Engineer: The target is the poly(3-hydroxyalkanoate) polymerase subunit PhaE.

Its sequence is: MPKGPTTADAQVILQLYDLRREAEMRKARSWWFGSFWPQGVDDFMKVMNAVGTPENAWLRQVAGYWDMAAALAVQGAVNQELFLVPSFSGEMFTVFAKVRPFLKELREKIGNPELLANIETLINGSKKERERLKQFEVRLAARRKLMMEAAAAKAS

The starting minibinder is: SIDLTQLYFDAYDDLLIEFAENGPSDDEFEEEMEDIDDMLFEMGLAALMEMLRESGDFDDDES

Structure prediction before any mutation:
Amino acid sequence: MPKGPTTADAQVILQLYDLRREAEMRKARSWWFGSFWPQGVDDFMKVMNAVGTPENAWLRQVAGYWDMAAALAVQGAVNQELFLVPSFSGEMFTVFAKVRPFLKELREKIGNPELLANIETLINGSKKERERLKQFEVRLAARRKLMMEAAAAKAS
Amino acid sequence: SIDLTQLYFDAYDDLLIEFAENGPSDDEFEEEMEDIDDMLFEMGLAALMEMLRESGDFDDDES
Repeated sequence: MPKGPTTADAQVILQLYDLRREAEMRKARSWWFGSFWPQGVDDFMKVMNAVGTPENAWLRQVAGYWDMAAALAVQGAVNQELFLVPSFSGEMFTVFAKVRPFLKELREKIGNPELLANIETLINGSKKERERLKQFEVRLAARRKLMMEAAAAKAS
Repeated sequence: SIDLTQLYFDAYDDLLIEFAENGPSDDEFEEEMEDIDDMLFEMGLAALMEMLRESGDFDDDES
């Protein structure tokens, strides 16, 4: 029988929250949420290959953060039920949903089958979380068009 | 009862719609996202405290 969360688990949640509230992480998270709308591998790789740009660093910082956080949950270092409260990990689903449609091709292109593997393992670990991911994907699809049209208008 | 997944969706959908319509600055978007983040975290703290109470660990010290 899995035990419920402990105060040690709560401490991990608070530490993870503090880590993602650091000033540069807030910029990276804001960019991921509002400005990074990849339509496929090429869009992702454009940023990944632009070493030295803020966007390159922001892409890696947020993806790395959430995959590390997911690894803690997968390995039992934090209680999964607590971690999966949307207040604490909803952004993980947003990050994964933005990449998942082309993730297989992306892993092949980069040569890294481990890219976002901990997030994938955690979300695929139950029907409930797979269904939640679908909800995020539907919401993001509706918003991708809106945000890309706004970005294109700025560029023109 | 409050559905935190739905609250997450509603808050962030509203943010995206507002700033797409109004031409968001990076600073304004970041600040609004932080406000949403704070609100959702406070709601999550209520869930966290209830889960700790149900597990018994919050009262683990003998009284």

Analyst: Every structure and binding outcome discussed here is a computational prediction, not a measurement.

Engineer: Binder Phe41, in helix 2, rests against target Leu14, Tyr17 and Phe88. What does p.Phe41Lys do to the interaction?

Analyst: It is predicted to loosen it greatly, so the starting design remains the running best. The lysine keeps contact with target Tyr17 and forms a salt bridge with Asp18, but leaves Leu14 and Phe88. The new charge pair probably cannot repay the loss of a large hydrophobic ring.

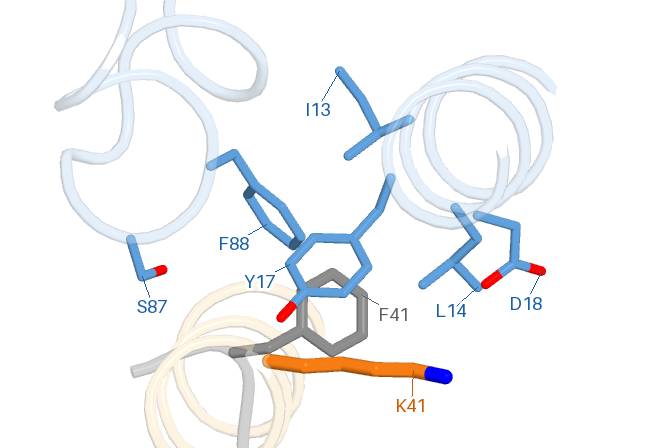
The p.Phe41Lys site, with the old side chain in gray, the new one in orange and target residues, including Leu14, Tyr17, Asp18 and Phe88, in blue. In every panel, a dashed line is a polar contact in that particular model; the discussion ignores those that don't recur across predictions.

Engineer: In helix 1, binder Tyr8 touches target Gly90 and Phe136, and hydrogen bonds to Thr94 and the Glu91 backbone. Is p.Tyr8Phe good or bad for binding?

Analyst: Neither, by the prediction, and it is not kept. The ring still lies against target Gly90, Glu91 and Phe136, while the hydrogen bonds go with the hydroxyl, suggesting they add little. Binder Asp37 also loses its salt bridge to target Arg21.

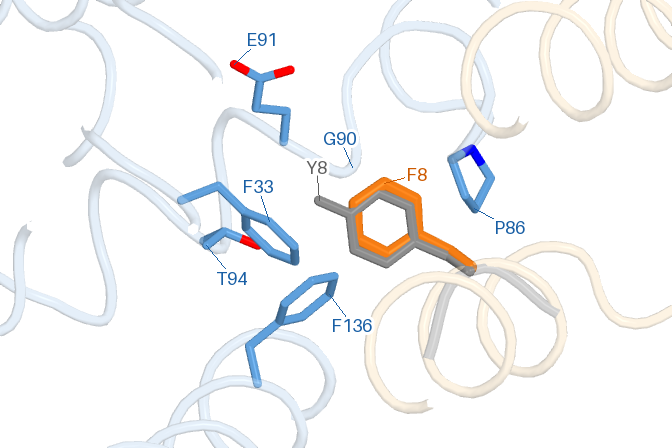
The p.Tyr8Phe site with target Gly90, Glu91, Thr94 and Phe136.

Engineer: Return to binder Phe41 and its target partners Leu14, Tyr17 and Phe88. Summarise the binding consequence of p.Phe41Ile.

Analyst: Reduced binding is predicted, so phenylalanine stays. Isoleucine reaches target Tyr17 and Phe88 but not Leu14, which binder Leu45 now touches. Staying hydrophobic may explain why it costs less than lysine, though the shorter, branched side chain seems to cover the patch less well than a ring.

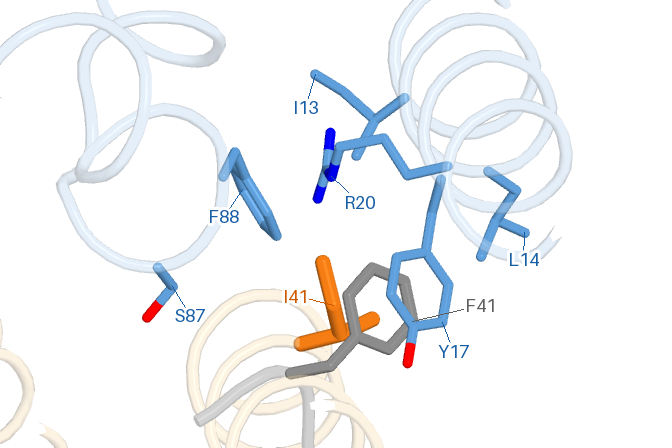
The p.Phe41Ile site with target Leu14, Tyr17 and Phe88.

Engineer: Further along helix 2, binder Leu48 sits among target Ala10, Leu82 and Phe88. Does p.Leu48Trp leave affinity intact?

Analyst: No, predicted affinity drops, and the variant is set aside. Tryptophan trades target Ala10 for Ile13 and Val85 and hydrogen bonds to the Leu82 backbone. However, binder Phe41 loses target Phe88, so the extra bulk may disturb the neighbouring fit.

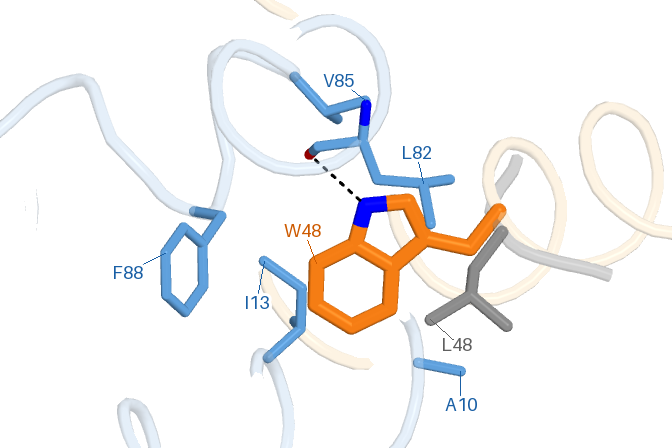
The p.Leu48Trp site with target Ala10, Ile13, Leu82, Val85 and Phe88.

Engineer: Binder Ser55, late in helix 2, touches target Gly4 and Pro5 and hydrogen bonds to the Pro5 backbone. How is binding affected by p.Ser55Met?

Analyst: Negatively, in the model, so serine stays. Methionine touches only target Gly4 and has no hydroxyl to offer Pro5. A small hydrogen bond donor probably suits this target loop better than a long nonpolar chain.

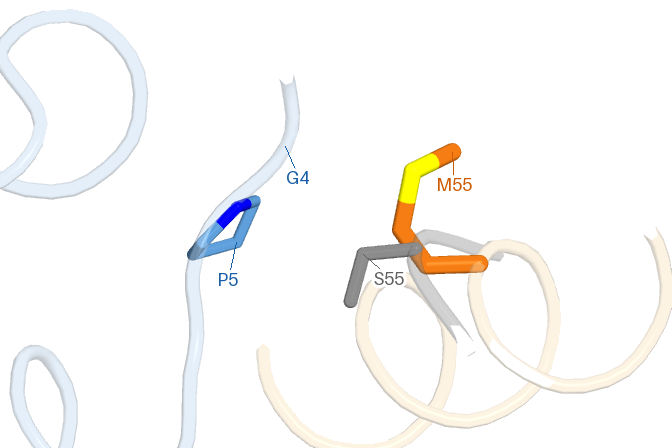
The p.Ser55Met site with target Gly4 and Pro5.

Engineer: Binder Asp57, in a loop, lies against target Thr6 and hydrogen bonds to the Thr7 backbone. Say what p.Asp57Gln does to the interaction.

Analyst: It tightens the predicted interaction, and this variant becomes the running best. Glutamine makes the same contacts, so they do not explain the gain. Removing a negative charge from a very acidic binder might help, but that is conjecture.

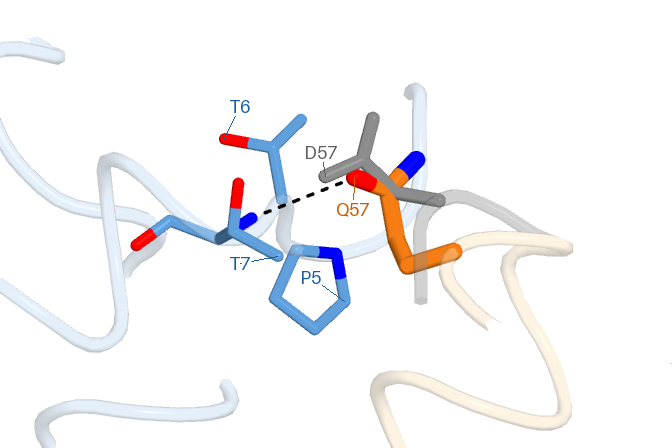
The p.Asp57Gln site with target Pro5, Thr6 and Thr7.

Engineer: In that design, binder Glu34 in helix 2 forms salt bridges with target Arg21 and Arg26. Good or bad for binding: p.Glu34Gly?

Analyst: Neither good nor bad, as computed, and the running best is unchanged. Glycine gives up the salt bridges and only grazes target Arg26. These charge pairs apparently bring little net benefit, perhaps because water solvates the separated charges about as well.

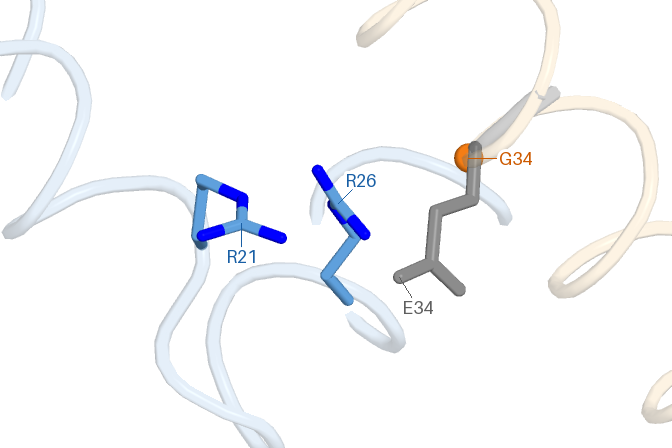
The p.Glu34Gly site with target Arg21 and Arg26.

Engineer: Binder Ala20, in helix 1, meets target Leu146. What is the binding consequence of p.Ala20Ile?

Analyst: Weaker predicted binding, so alanine stays. Isoleucine touches target Met147 as well as Leu146, but binder Ile17 loses its own contact with that leucine. The larger side chain may crowd a spot where a methyl group already fits.

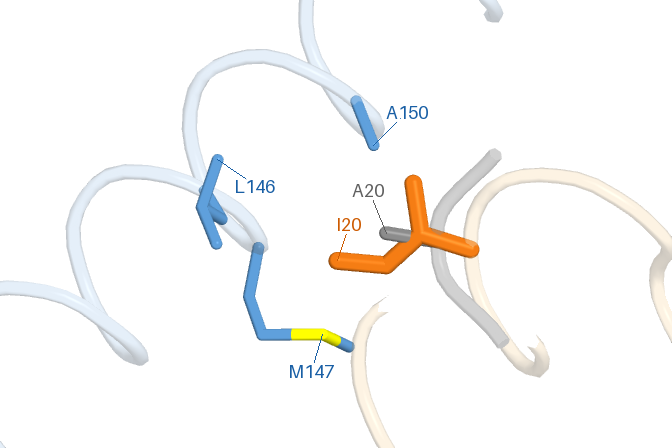
The p.Ala20Ile site with target Leu146, Met147 and Ala150.

Engineer: Binder Glu30, in helix 2, runs alongside target Arg26, Lys27 and Ser30. Is affinity intact after p.Glu30Asp?

Analyst: No, it is expected to fall, and the mutation is not kept. Aspartate holds only a hydrogen bond to target Ser30, and binder Met33 loses target Arg29 and Ser30. Since the charge is unchanged, glutamate's extra length is probably what matters.

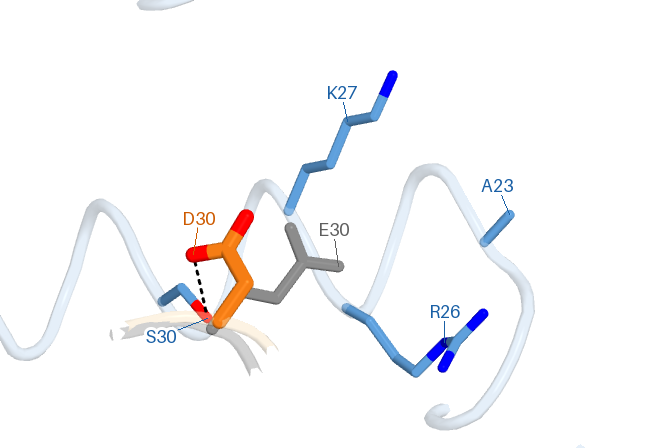
The p.Glu30Asp site with target Arg26, Lys27 and Ser30.

Engineer: In the running best, binder Leu16 in helix 1 contacts target Phe33, Trp37, Arg143 and Met147. How does p.Leu16Lys affect binding?

Analyst: Very negatively, by the prediction, so leucine stays. Lysine retains only target Arg143, and binder Ile17 and Ala20 both come away from target Leu146. A positive charge is likely unwelcome in a largely hydrophobic site bordered by arginine.

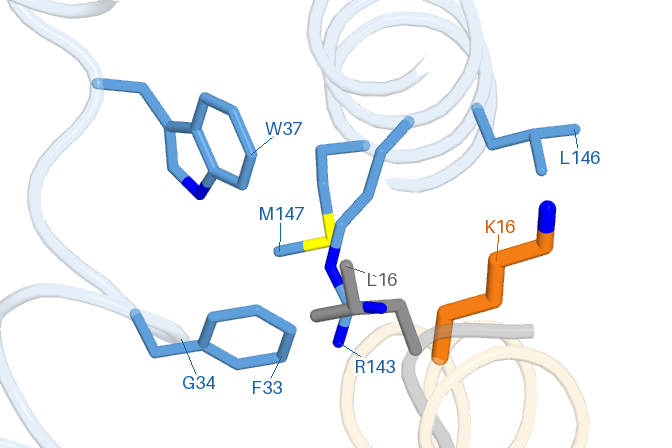
The p.Leu16Lys site with target Phe33, Trp37, Arg143 and Met147.

Engineer: Binder Leu40, in helix 2, hydrogen bonds through its backbone to target Ser87. What does p.Leu40Tyr do to the interaction?

Analyst: It loosens the modelled interaction and is not carried forward. The backbone bond persists, and the ring finds no new partner. Elsewhere, binder Thr5 gains target Arg132, while binder Tyr8 loses its seemingly dispensable bond to target Thr94. These contacts leave the decline unexplained.

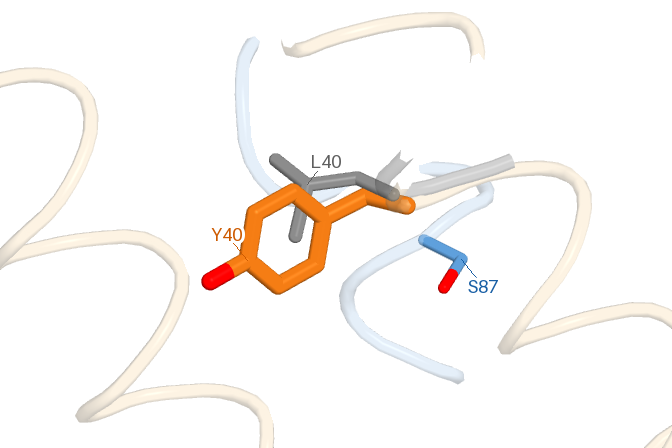
The p.Leu40Tyr site with target Ser87.

Engineer: Binder Asp37, also in helix 2, forms salt bridges with target Arg21 and Arg29. Is p.Asp37Phe good or bad for binding?

Analyst: Bad, in the prediction, so aspartate stays. The ring touches target Phe33 and Glu91, but this position no longer pairs with the arginines, and binder Glu34 switches its salt bridge from target Arg21 to Arg29. An acid seems more useful here than at binder position 34.

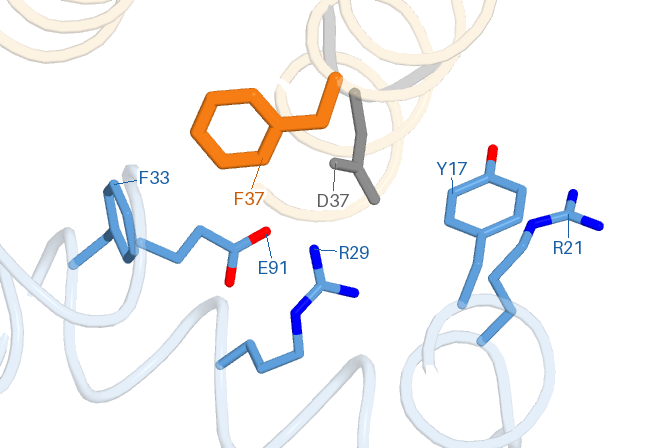
The p.Asp37Phe site with target Arg21, Arg29, Phe33 and Glu91.

Engineer: Binder Phe9, in helix 1, leans on target Gln135, Phe136 and Arg139. Summarise what p.Phe9Ala means for binding.

Analyst: Sharply reduced binding is predicted, and the variant is dropped. Alanine reaches only target Arg139, and binder Leu48 also loses target Ile13. A methyl group is probably too small to cover the target surface around Gln135 and Phe136.

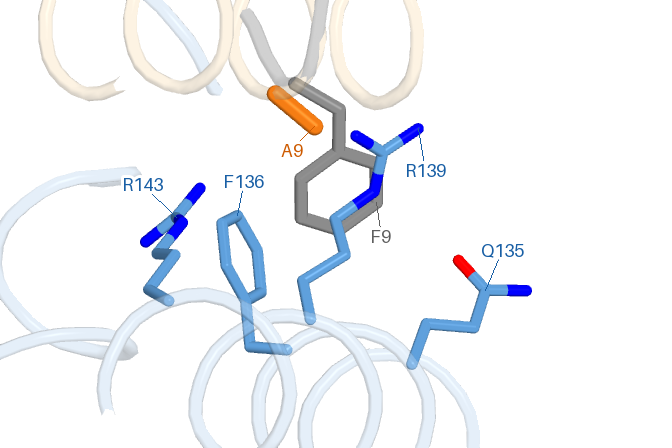
The p.Phe9Ala site with target Gln135, Phe136 and Arg139.

Engineer: Binder Phe29, early in helix 2, lies over target Ser30, Phe33 and Gly34. Does p.Phe29His preserve affinity?

Analyst: No, computed affinity drops steeply, so phenylalanine stays. Histidine finds no lasting hold on the target, although binder Leu15 and Phe19 pick up target Phe33 and Gly34, respectively. The smaller, more polar ring seems a poor substitute against this helix face.

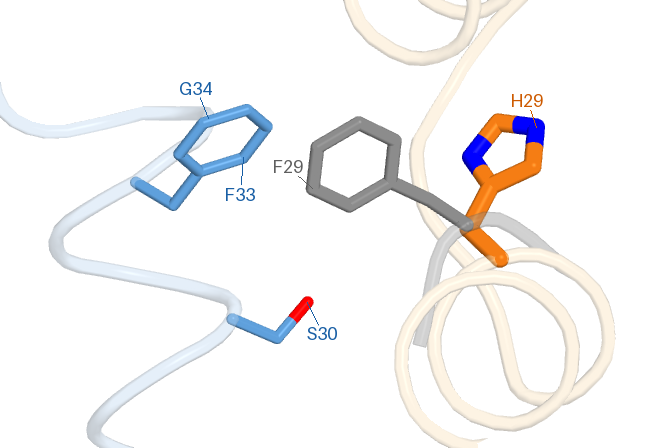
The p.Phe29His site with target Ser30, Phe33 and Gly34.

Engineer: Binder Phe41 still meets target Leu14, Tyr17 and Phe88. How is binding affected by p.Phe41Asn?

Analyst: The predicted effect is strongly negative, and the running best stands. Asparagine keeps only target Tyr17, and binder Gly44 loses its backbone hydrogen bond to target Ser87. Taken with lysine and isoleucine, this suggests the site needs both size and hydrophobicity.

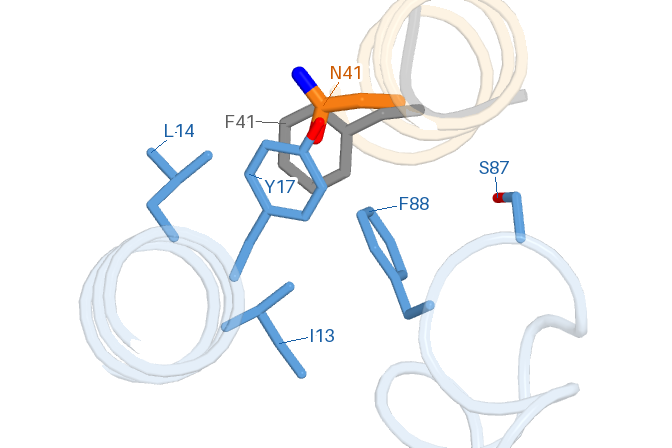
The p.Phe41Asn site with target Leu14, Tyr17, Ser87 and Phe88.

Engineer: With binder Gln57 in place, binder Leu48 touches target Ala10, Ile13, Leu82 and Phe88. What does p.Leu48Trp do to the interaction in this background?

Analyst: It is predicted to loosen it greatly, so leucine again stays. Tryptophan gains target Leu14 and Val85 but leaves Ala10 and Phe88. Binder Phe41, Gly44 and Met51 lose their respective contacts with target Phe88, Ser87 and Pro5. As before, the large ring appears to unsettle its neighbours.

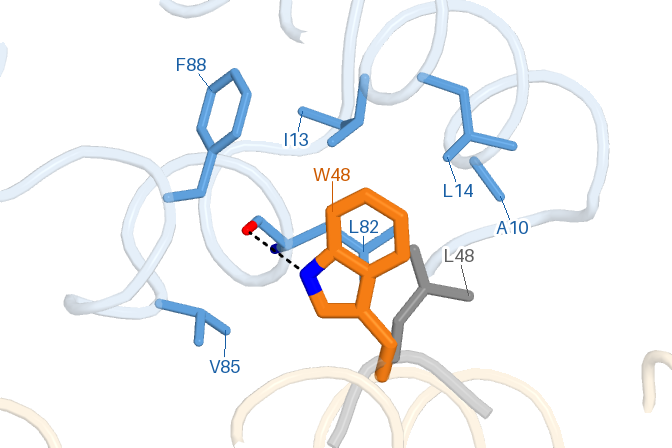
The p.Leu48Trp site with target Ala10, Leu14, Leu82, Val85 and Phe88.

Engineer: Back to binder Phe9, against target Gln135, Phe136 and Arg139. Good or bad for binding: p.Phe9Leu?

Analyst: Good, according to the prediction, and it joins p.Asp57Gln in the running best. Leucine keeps those partners and adds a hydrogen bond from its backbone to target Arg139. Binder Thr5 and Gln6 gain hydrogen bonds to target Arg132 and Gln135, respectively, while binder Tyr8 loses target Thr94. Unlike alanine, leucine seems large enough to cover the patch, and it may let helix 1 settle better than the ring does.

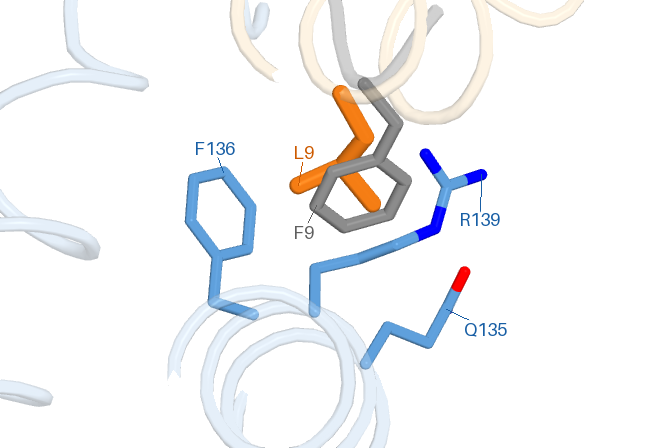
The p.Phe9Leu site with target Gln135, Phe136 and Arg139.

Engineer: Binder Asp38, in helix 2, has a hydrogen bond to target Tyr17 and a salt bridge to Arg21. What is the binding consequence of p.Asp38Glu?

Analyst: Essentially unaltered binding is predicted, so aspartate stays. Glutamate keeps the bridge to target Arg21 but loses the Tyr17 bond, and binder Asp37 now sits near the like charge of target Glu91. Either acid appears adequate here.

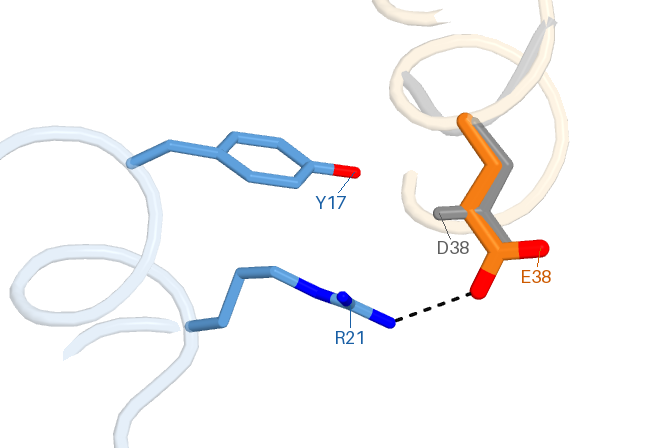
The p.Asp38Glu site with target Tyr17 and Arg21.

Engineer: Binder Leu16 now contacts target Trp37, Arg143 and Met147. Does p.Leu16Phe leave affinity intact?

Analyst: Yes, predicted affinity is about the same, and the mutation is not adopted. The ring adds target Phe33 and Gly34, but binder Asp13 and Ile17 no longer rest against target Arg143, and binder Leu9 loses its backbone bond to target Arg139. Gains and losses may cancel at a site that accepts either hydrophobic residue, though not lysine.

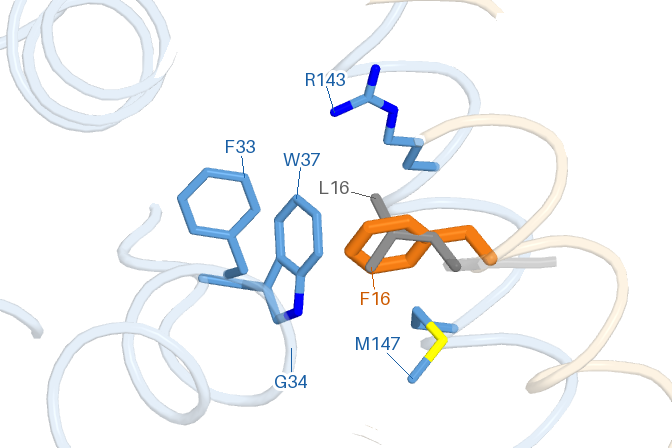
The p.Leu16Phe site with target Phe33, Gly34, Trp37, Arg143 and Met147.

Engineer: Which design is best overall?

Analyst: The one carrying p.Phe9Leu and p.Asp57Gln. It is predicted to bind far better than the starting design, and its interface is modelled with confidence.

Its sequence is: SIDLTQLYLDAYDDLLIEFAENGPSDDEFEEEMEDIDDMLFEMGLAALMEMLRESGQFDDDES

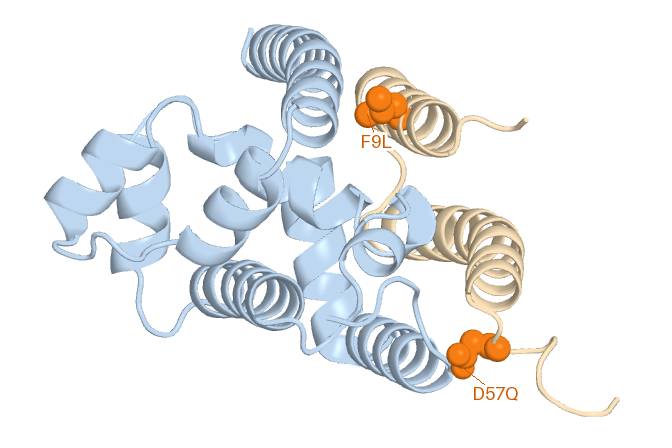
The whole final complex, with the target in pale blue, the binder in pale orange and the changed side chains, binder Leu9 and Gln57, as orange spheres.

Engineer: What does this target want from a binder?

Analyst: The predictions favor well-fitted hydrophobic side chains along both binder helices. On helix 1, that means leucine at position 9, against target Phe136, and leucine or phenylalanine at 16, by target Trp37 and Met147. On helix 2, it means phenylalanine at 29, over target Phe33, phenylalanine at 41, against target Leu14, Tyr17 and Phe88, and leucine at 48, beside target Leu82.

Among the binder's polar residues, they favor Glu30 for its apparent reach, Asp37 facing target Arg29, and Ser55 and Gln57 along the target's N-terminal backbone. There seems to be more freedom in the hydroxyl of binder Tyr8, the side chain at 34 and the choice of acid at 38.

They argue against polar or charged replacements at binder positions 16, 29 and 41, and against shrinking 9 to alanine or 41 to isoleucine. They also disfavor the bulkier residues tried at 20, 40, 48 and 55, even where those reach new target residues.